The target was a PiggyBac transposable element-derived protein domain-containing protein from Bacillales.

Target sequence: MNTIPQSIIQSKYLMGTLNLFLKHHKLRRYCSNQYIDVVNETINVSALKRISRPWSKSEKFMLALALHLYNESNKVNLSDMDCLDDVNKRLAFEAIHLRFQ

Starting binder sequence: NPEEEEMRKKIIGLTRIAILQDQLKISKKGALKQPINGEKFADELVVLQIEAFLLRGNLGPGNVTPDEAAVQLQELIDDFNDVVARIQAQ

Backbone model:
Amino acid sequence: MNTIPQSIIQSKYLMGTLNLFLKHHKLRRYCSNQYIDVVNETINVSALKRISRPWSKSEKFMLALALHLYNESNKVNLSDMDCLDDVNKRLAFEAIHLRFQ
Amino acid sequence: NPEEEEMRKKIIGLTRIAILQDQLKISKKGALKQPINGEKFADELVVLQIEAFLLRGNLGPGNVTPDEAAVQLQELIDDFNDVVARIQAQ
Repeated sequence: MNTIPQSIIQSKYLMGTLNLFLKHHKLRRYCSNQYIDVVNETINVSALKRISRPWSKSEKFMLALALHLYNESNKVNLSDMDCLDDVNKRLAFEAIHLRFQ
Repeated sequence: NPEEEEMRKKIIGLTRIAILQDQLKISKKGALKQPINGEKFADELVVLQIEAFLLRGNLGPGNVTPDEAAVQLQELIDDFNDVVARIQAQ
């Protein structure tokens, strides 16, 4: 059983990551206990990488960004943002802002 | 800031209640006749936890004030109560 939140101060590492999961059309489908443990502030990186293998280039970039902001587990190439439509580009900038604000 | 701290405690309280309901739903998984409904309610509770996490993290100068957070928290409480009511109707 996971403990109830142990600290009043929460890690900013998840702010951008969870905003992407909440708002991105594909990532929203993975807001579940299989992939995200909000209490322990962890994400199942290996499961997400495995399930994302058939995703589009845009979707793979958005997951890679979310995982990079969380714990730097994936590298991102910023020039790949050229593949994003306006909505996803705004989400990407918003996530970066939330992480580093 | 004592007002921010009080709001953080309220958001943490809602998060704790949502976690306990999620755990209750997991323990009843075998009793549900429609596993899809069980997974739907669990996911809804995780979404509420994410929203509460983001609200708590944005509380503070230059972002969300305690008064603005109170409005958003009430919306989360209403959504949580709706999920609980639908679980109880099972």

Nothing was measured in a laboratory: every structure was computed, and every outcome was a prediction drawn from the modelled interface.

## Variant 1

Changing the binder's Arg16 to Tyr, Val46 to Ile and Glu51 to Gly was predicted to weaken binding severely. Arg16 in helix 1 had rested on target Ile4, while in helix 2, Val46 had touched target Cys31, Ser32 and Asn33, and Glu51 target Leu22. Glycine removes a side chain and can loosen a helix, but with no reliable pose the cause stayed open. The starting design remained the reference.

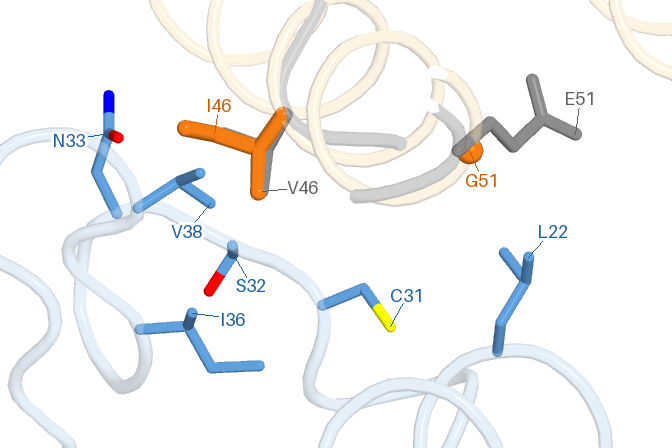
Val46 to Ile and Glu51 to Gly with target Leu22, Cys31, Ser32 and Asn33, showing old side chains in gray, new ones in orange and target residues in blue. These views use one predicted model apiece and draw its polar contacts as dashes; some don't hold up in repeat predictions, and the text doesn't count them.

## Variant 2

Under Ala18 to Ile, Leu45 to Phe and Glu68 to Gln, one in each binder helix, predicted affinity went up. None touched the target consistently before or after, and contacts elsewhere were lost, including Ile12 with target Ile8 and Arg16 with target Ile4. The contacts did not explain the gain. This became the reference.

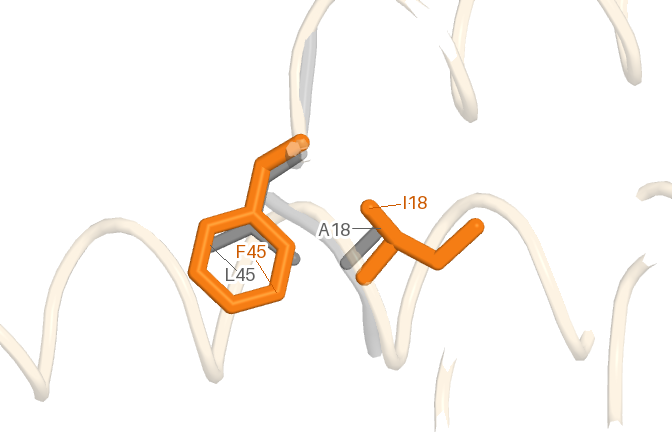
Ala18 to Ile and Leu45 to Phe, with no target residue near enough to draw.

## Variant 3

In this model, Lys40 to Asp appeared to leave the binder no better or worse at binding. Aspartate kept this helix 2 position against target Tyr30 but lost lysine's hydrogen bond to target Gln34, suggesting that the bond mattered little. The reference stood.

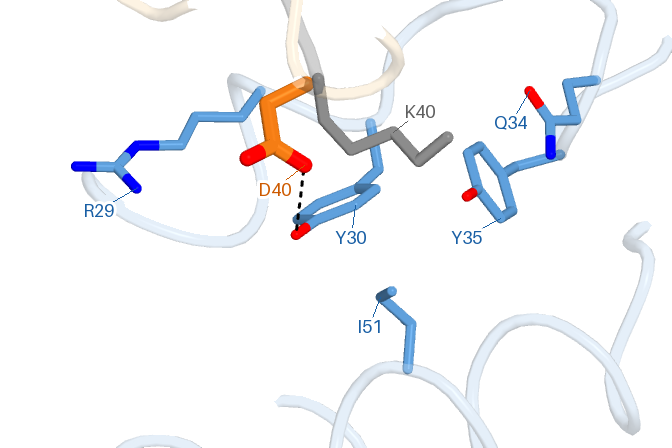
Lys40 to Asp, with target residues including Arg29, Tyr30 and Gln34.

## Variant 4

Phe41 to Trp had essentially no effect on predicted binding. The phenylalanine, in helix 2, had only grazed target Arg29, and the larger ring found no lasting partner. Binder Ile19 picked up target Ile4, and Val46 regained target Asn33, but the substitution was not kept.

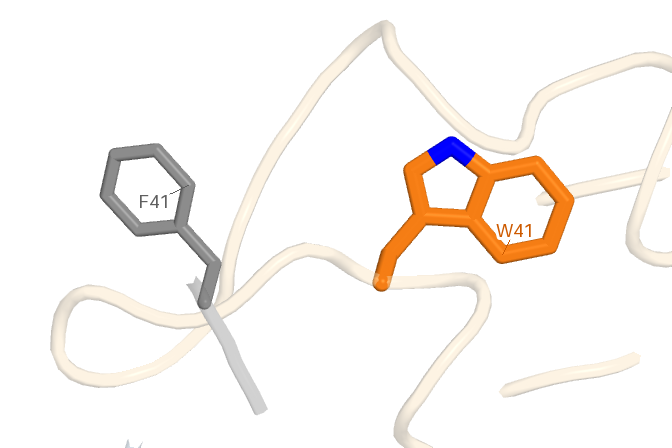
Phe41 to Trp, with the old binder laid onto the new pose and no target residue within drawing range.

## Variant 5

Under Glu51 to Gln, Leu54 to Glu and Arg56 to Met, all in helix 2, computed affinity fell sharply. Glu51 had lain against target Leu22, Leu54 against target Met15, Leu18 and Asn19, and Arg56 against target Gln10. The model could no longer place the binder with confidence. Putting a charge on a largely hydrophobic patch at position 54 was a plausible cause, though untested alone. All three were dropped.

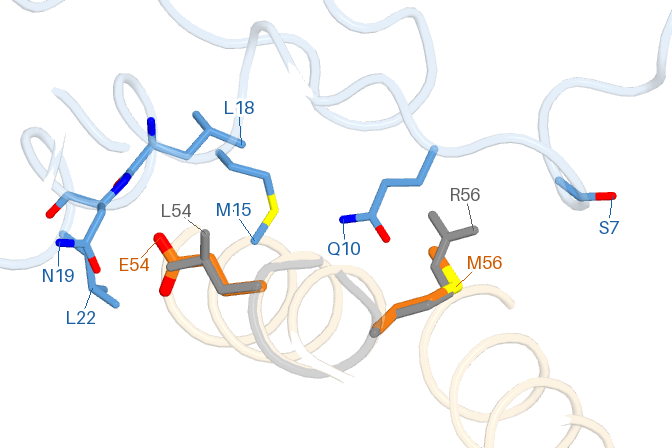
Leu54 to Glu and Arg56 to Met, laid onto the earlier pose beside target Gln10, Met15, Leu18 and Asn19.

## Variant 6

In this model, Lys40 to Thr appeared to leave binding about where it was. The short threonine reached neither target Tyr30 nor Gln34, while binder Val46 regained target Asn33. Like aspartate, it suggested that the lysine's contacts were dispensable. The reference was unchanged.

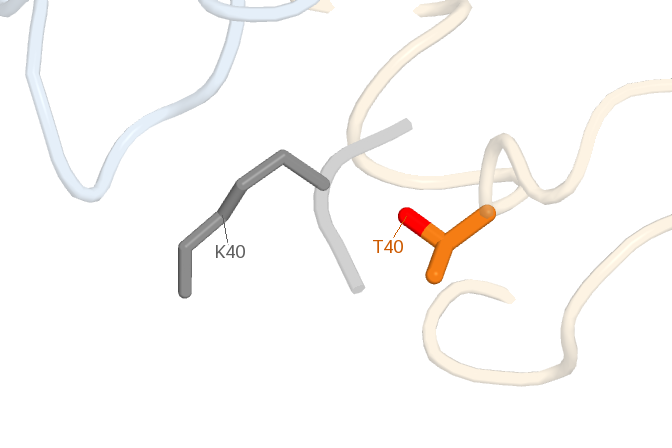
Lys40 to Thr, with the old binder laid onto the new pose and no target residue close enough to show.

## Variant 7

Ile12 to Leu, Phe41 to Ile and Gln49 to Leu together made no real difference to predicted binding. Leu12 restored a contact with target Ile8. Ile41 met target Val39 and formed a backbone hydrogen bond with target Asn33, and Leu49 sat on target Val38 as glutamine had. Binder Asp43 gained hydrogen bonds to Asn33, but Val47 left target Arg28. The rearrangement brought no net benefit and was set aside.

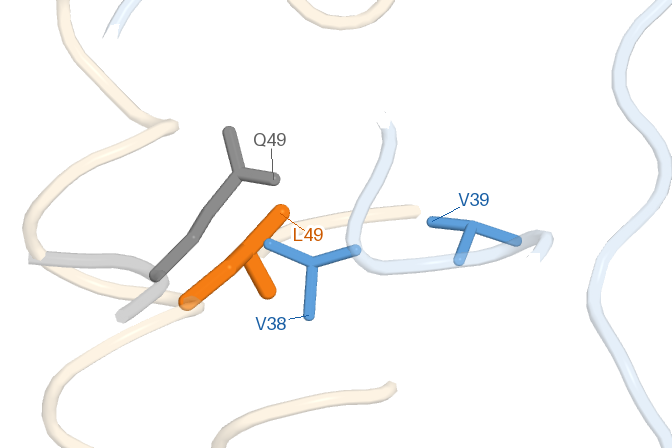
Gln49 to Leu beside target Val38 and Val39.

## Variant 8

Under Ile12 to Thr, Phe41 to Asp and Arg56 to His, expected affinity dropped steeply. None of the new residues held a target contact, so Arg56's packing against target Gln10 was gone. The binder shifted, separating its Ile19, Val47 and Phe53 from target Val39, Arg28 and Val38, respectively. Histidine may have lacked arginine's reach, although the substitutions were not separated. The reference stayed.

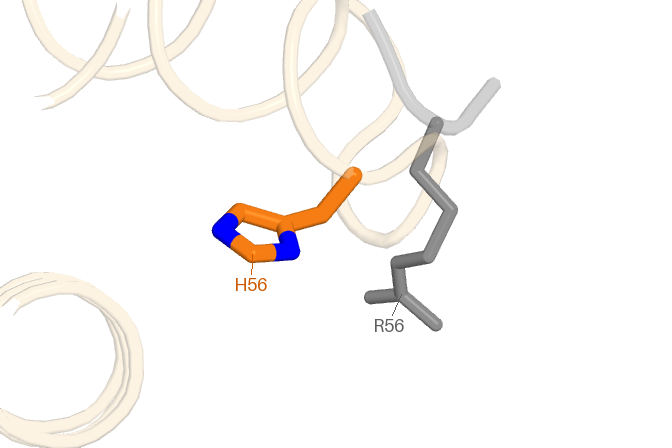
Arg56 to His, with the old binder laid onto the new pose and no target residue nearby to draw.

## Variant 9

In this model, Asp22 to Lys with Pro61 to Ala appeared to make the binder better at binding. In helix 1, aspartate had only brushed target Asn33, whereas the longer lysine hydrogen-bonded to it, and binder Val46 regained that residue too. Ala61 came lightly against target Gln101, and removing proline may have eased the end of helix 2. Either substitution could have helped, and both entered the new reference.

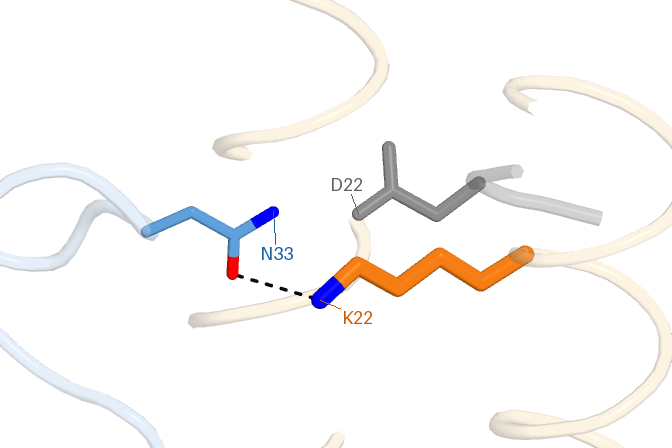
Asp22 to Lys beside target Asn33.

## Variant 10

Ala42 to Ser, Ala52 to Glu and Asn63 to Gln weakened predicted binding. Asn63, in a binder loop, had hydrogen-bonded to target Gln101; the longer glutamine merely skimmed Gln101 and His97. Ser42 just reached target Asn33, and Glu52 found no partner. The pose moved and Lys22 lost its bond to Asn33, so forfeited hydrogen bonds might account for the decline. None was kept.

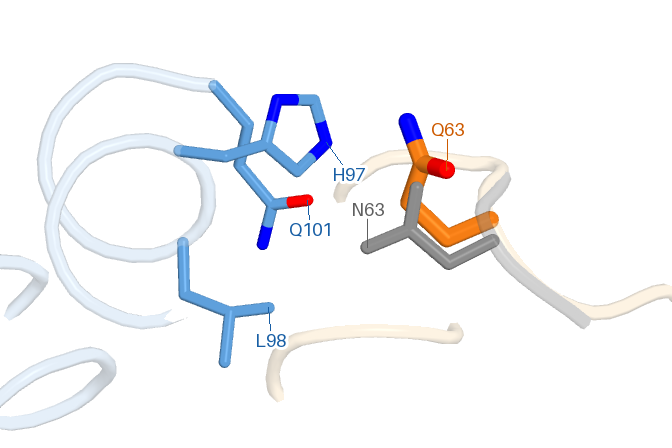
Asn63 to Gln with target His97, Leu98 and Gln101.

## Variant 11

Under Gly60 to Ala, modelled affinity went down. Neither residue made steady contact with the target, and binder Phe53 even gained target Glu41, so the contacts offered no explanation. Perhaps the end of helix 2 needed a backbone shape that glycine adopts more easily. Glycine stayed.

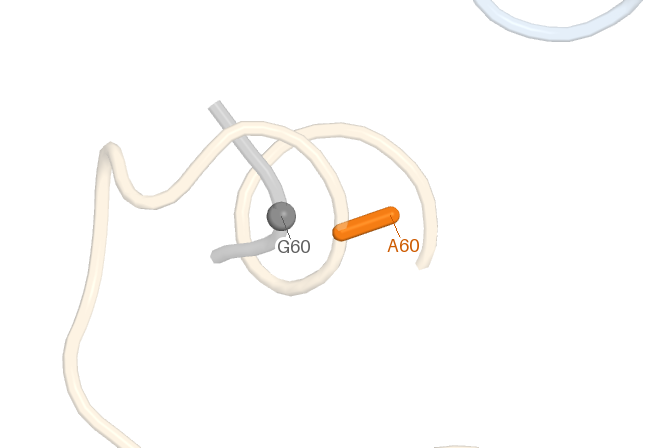
Gly60 to Ala, with no target residue in drawing range.

## Variant 12

In this model, Phe80 to Thr appeared neither to help nor to hurt binding. This helix 3 position made no lasting target contact with either the large ring or the small polar side chain. The reference kept phenylalanine.

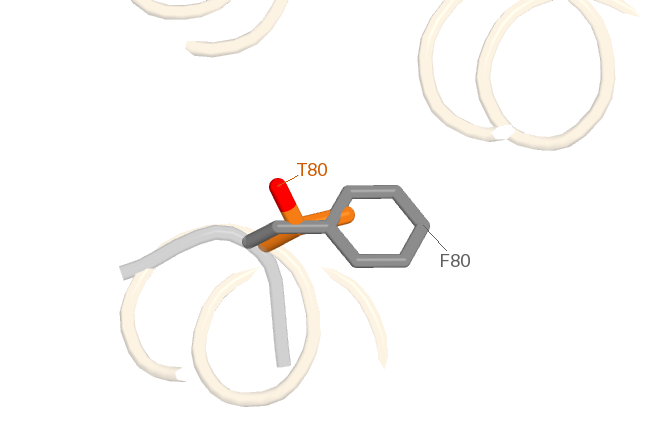
Phe80 to Thr, with no target residue close enough to appear.

## Variant 13

Glu51 to Lys was predicted to weaken binding. Both side chains lay against target Leu22, so lost packing did not explain it. Charge might, since target Arg28 lay near this stretch of helix 2, and the earlier variants that removed this glutamate had also fared badly. Glutamate was retained.

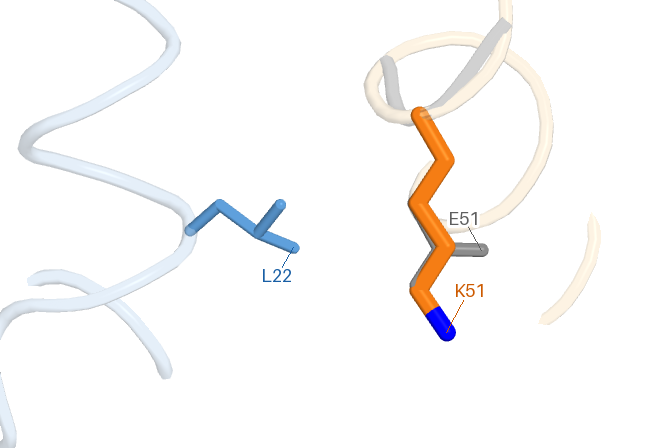
Glu51 to Lys against target Leu22.

## Variant 14

Under Thr15 to Lys, predicted affinity rose. Threonine had made no steady contact, and lysine only grazed target Ile8. Further along helix 1, however, binder Met7 and Lys10 gained target Ile4, and Ile11 gained Ile8. Closer packing on the target's N-terminal segment seemed to outweigh the loss of Lys22's bond to target Asn33, Ile19's contact with target Val39 and Val46's with target Cys31. This became the reference.

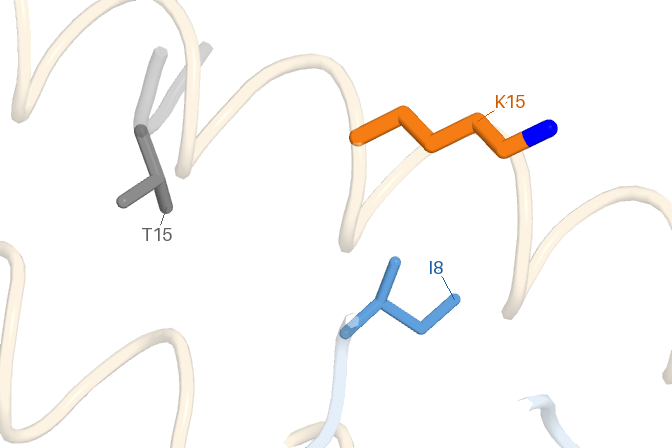
Thr15 to Lys near target Ile8, with the old binder laid onto the new pose.

## Variant 15

In this model, Val46 to Leu with Phe53 to Glu appeared to leave the binder far worse at binding. Phe53 had nestled among target Gln10, Leu14, Met15, Leu18 and Val38; glutamate exchanged all that for a hydrogen bond to target Ser11. Leu46 kept target Ser32 and Asn33 and added Cys31, Ile36 and Val38, but helix 1 lost its new packing on Ile4 and Ile8. Removing the ring from a hydrophobic site was the likelier cause, though it was not isolated. Both were discarded.

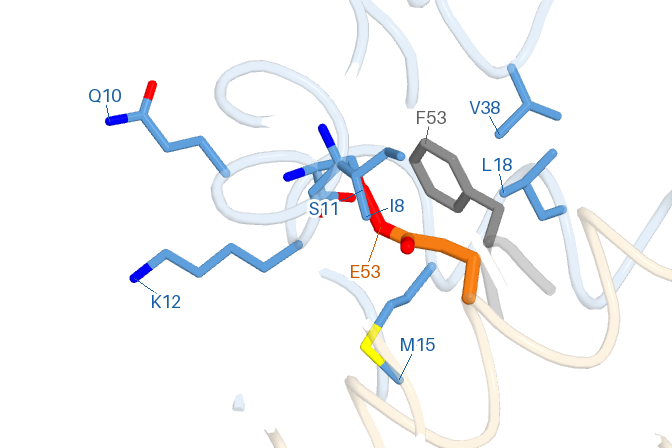
Phe53 to Glu among target Gln10, Ser11, Met15, Leu18 and Val38.

## Variant 16

Met7 to Glu with Ile11 to Lys had little effect on predicted binding. Glu7 kept only a faint touch on target Ile4, while Lys11 still packed there, presumably through its hydrocarbon stem, but lost target Ile8. This end of helix 1 seemed to tolerate charge. The reference stood.

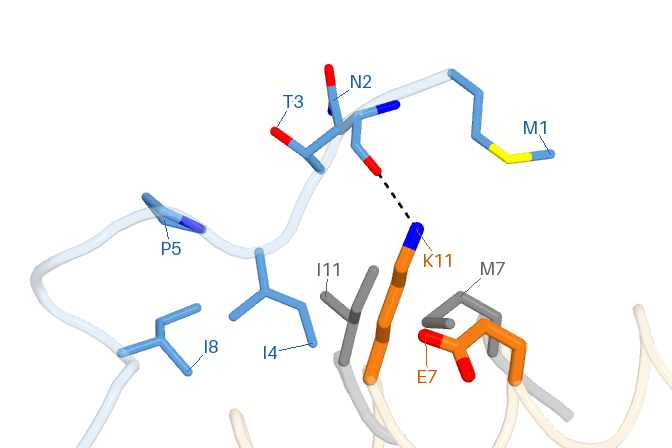
Ile11 to Lys and Met7 to Glu beside target residues including Ile4, Pro5 and Ile8.

## What the predictions favored

The best design was variant 14, predicted to bind far better than the start. It carried Thr15 to Lys, Ala18 to Ile, Asp22 to Lys, Leu45 to Phe, Pro61 to Ala and Glu68 to Gln.

Final binder sequence: NPEEEEMRKKIIGLKRIIILQKQLKISKKGALKQPINGEKFADEFVVLQIEAFLLRGNLGAGNVTPDQAAVQLQELIDDFNDVVARIQAQ

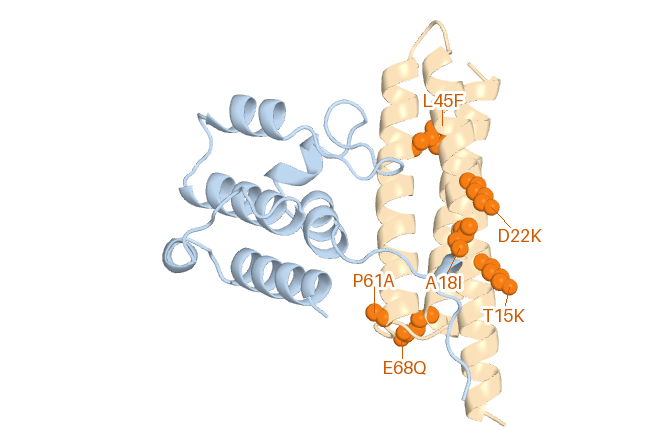
The final complex, with the target pale blue, the binder pale orange and side chains differing from the start as orange spheres.

The predictions favored a hydrophobic face on binder helix 2, with Ile50, an aromatic Phe53 and Leu54 covering target Leu14, Met15, Leu18 and Leu22. Around it, they favored a compact Val46 against target Ser32 and Asn33, an acidic Glu51 by target Leu22, a long Arg56 reaching target Gln10 and the Ile8 backbone, and a short Asn63 hydrogen-bonding to target Gln101. Apart from Glu51, the support came from contacts and combined substitutions.

On helix 1, they favored Lys15, with binder Ile11, Leu14 and Ile18 covering target Ile4 and Ile8. Binder positions 7, 11, 40 and 80 tolerated the changes tried. The changes to avoid were a positive charge at 51, alanine in place of Gly60 and, less certainly, acidic residues at 53 or 54 or the loss of Arg56.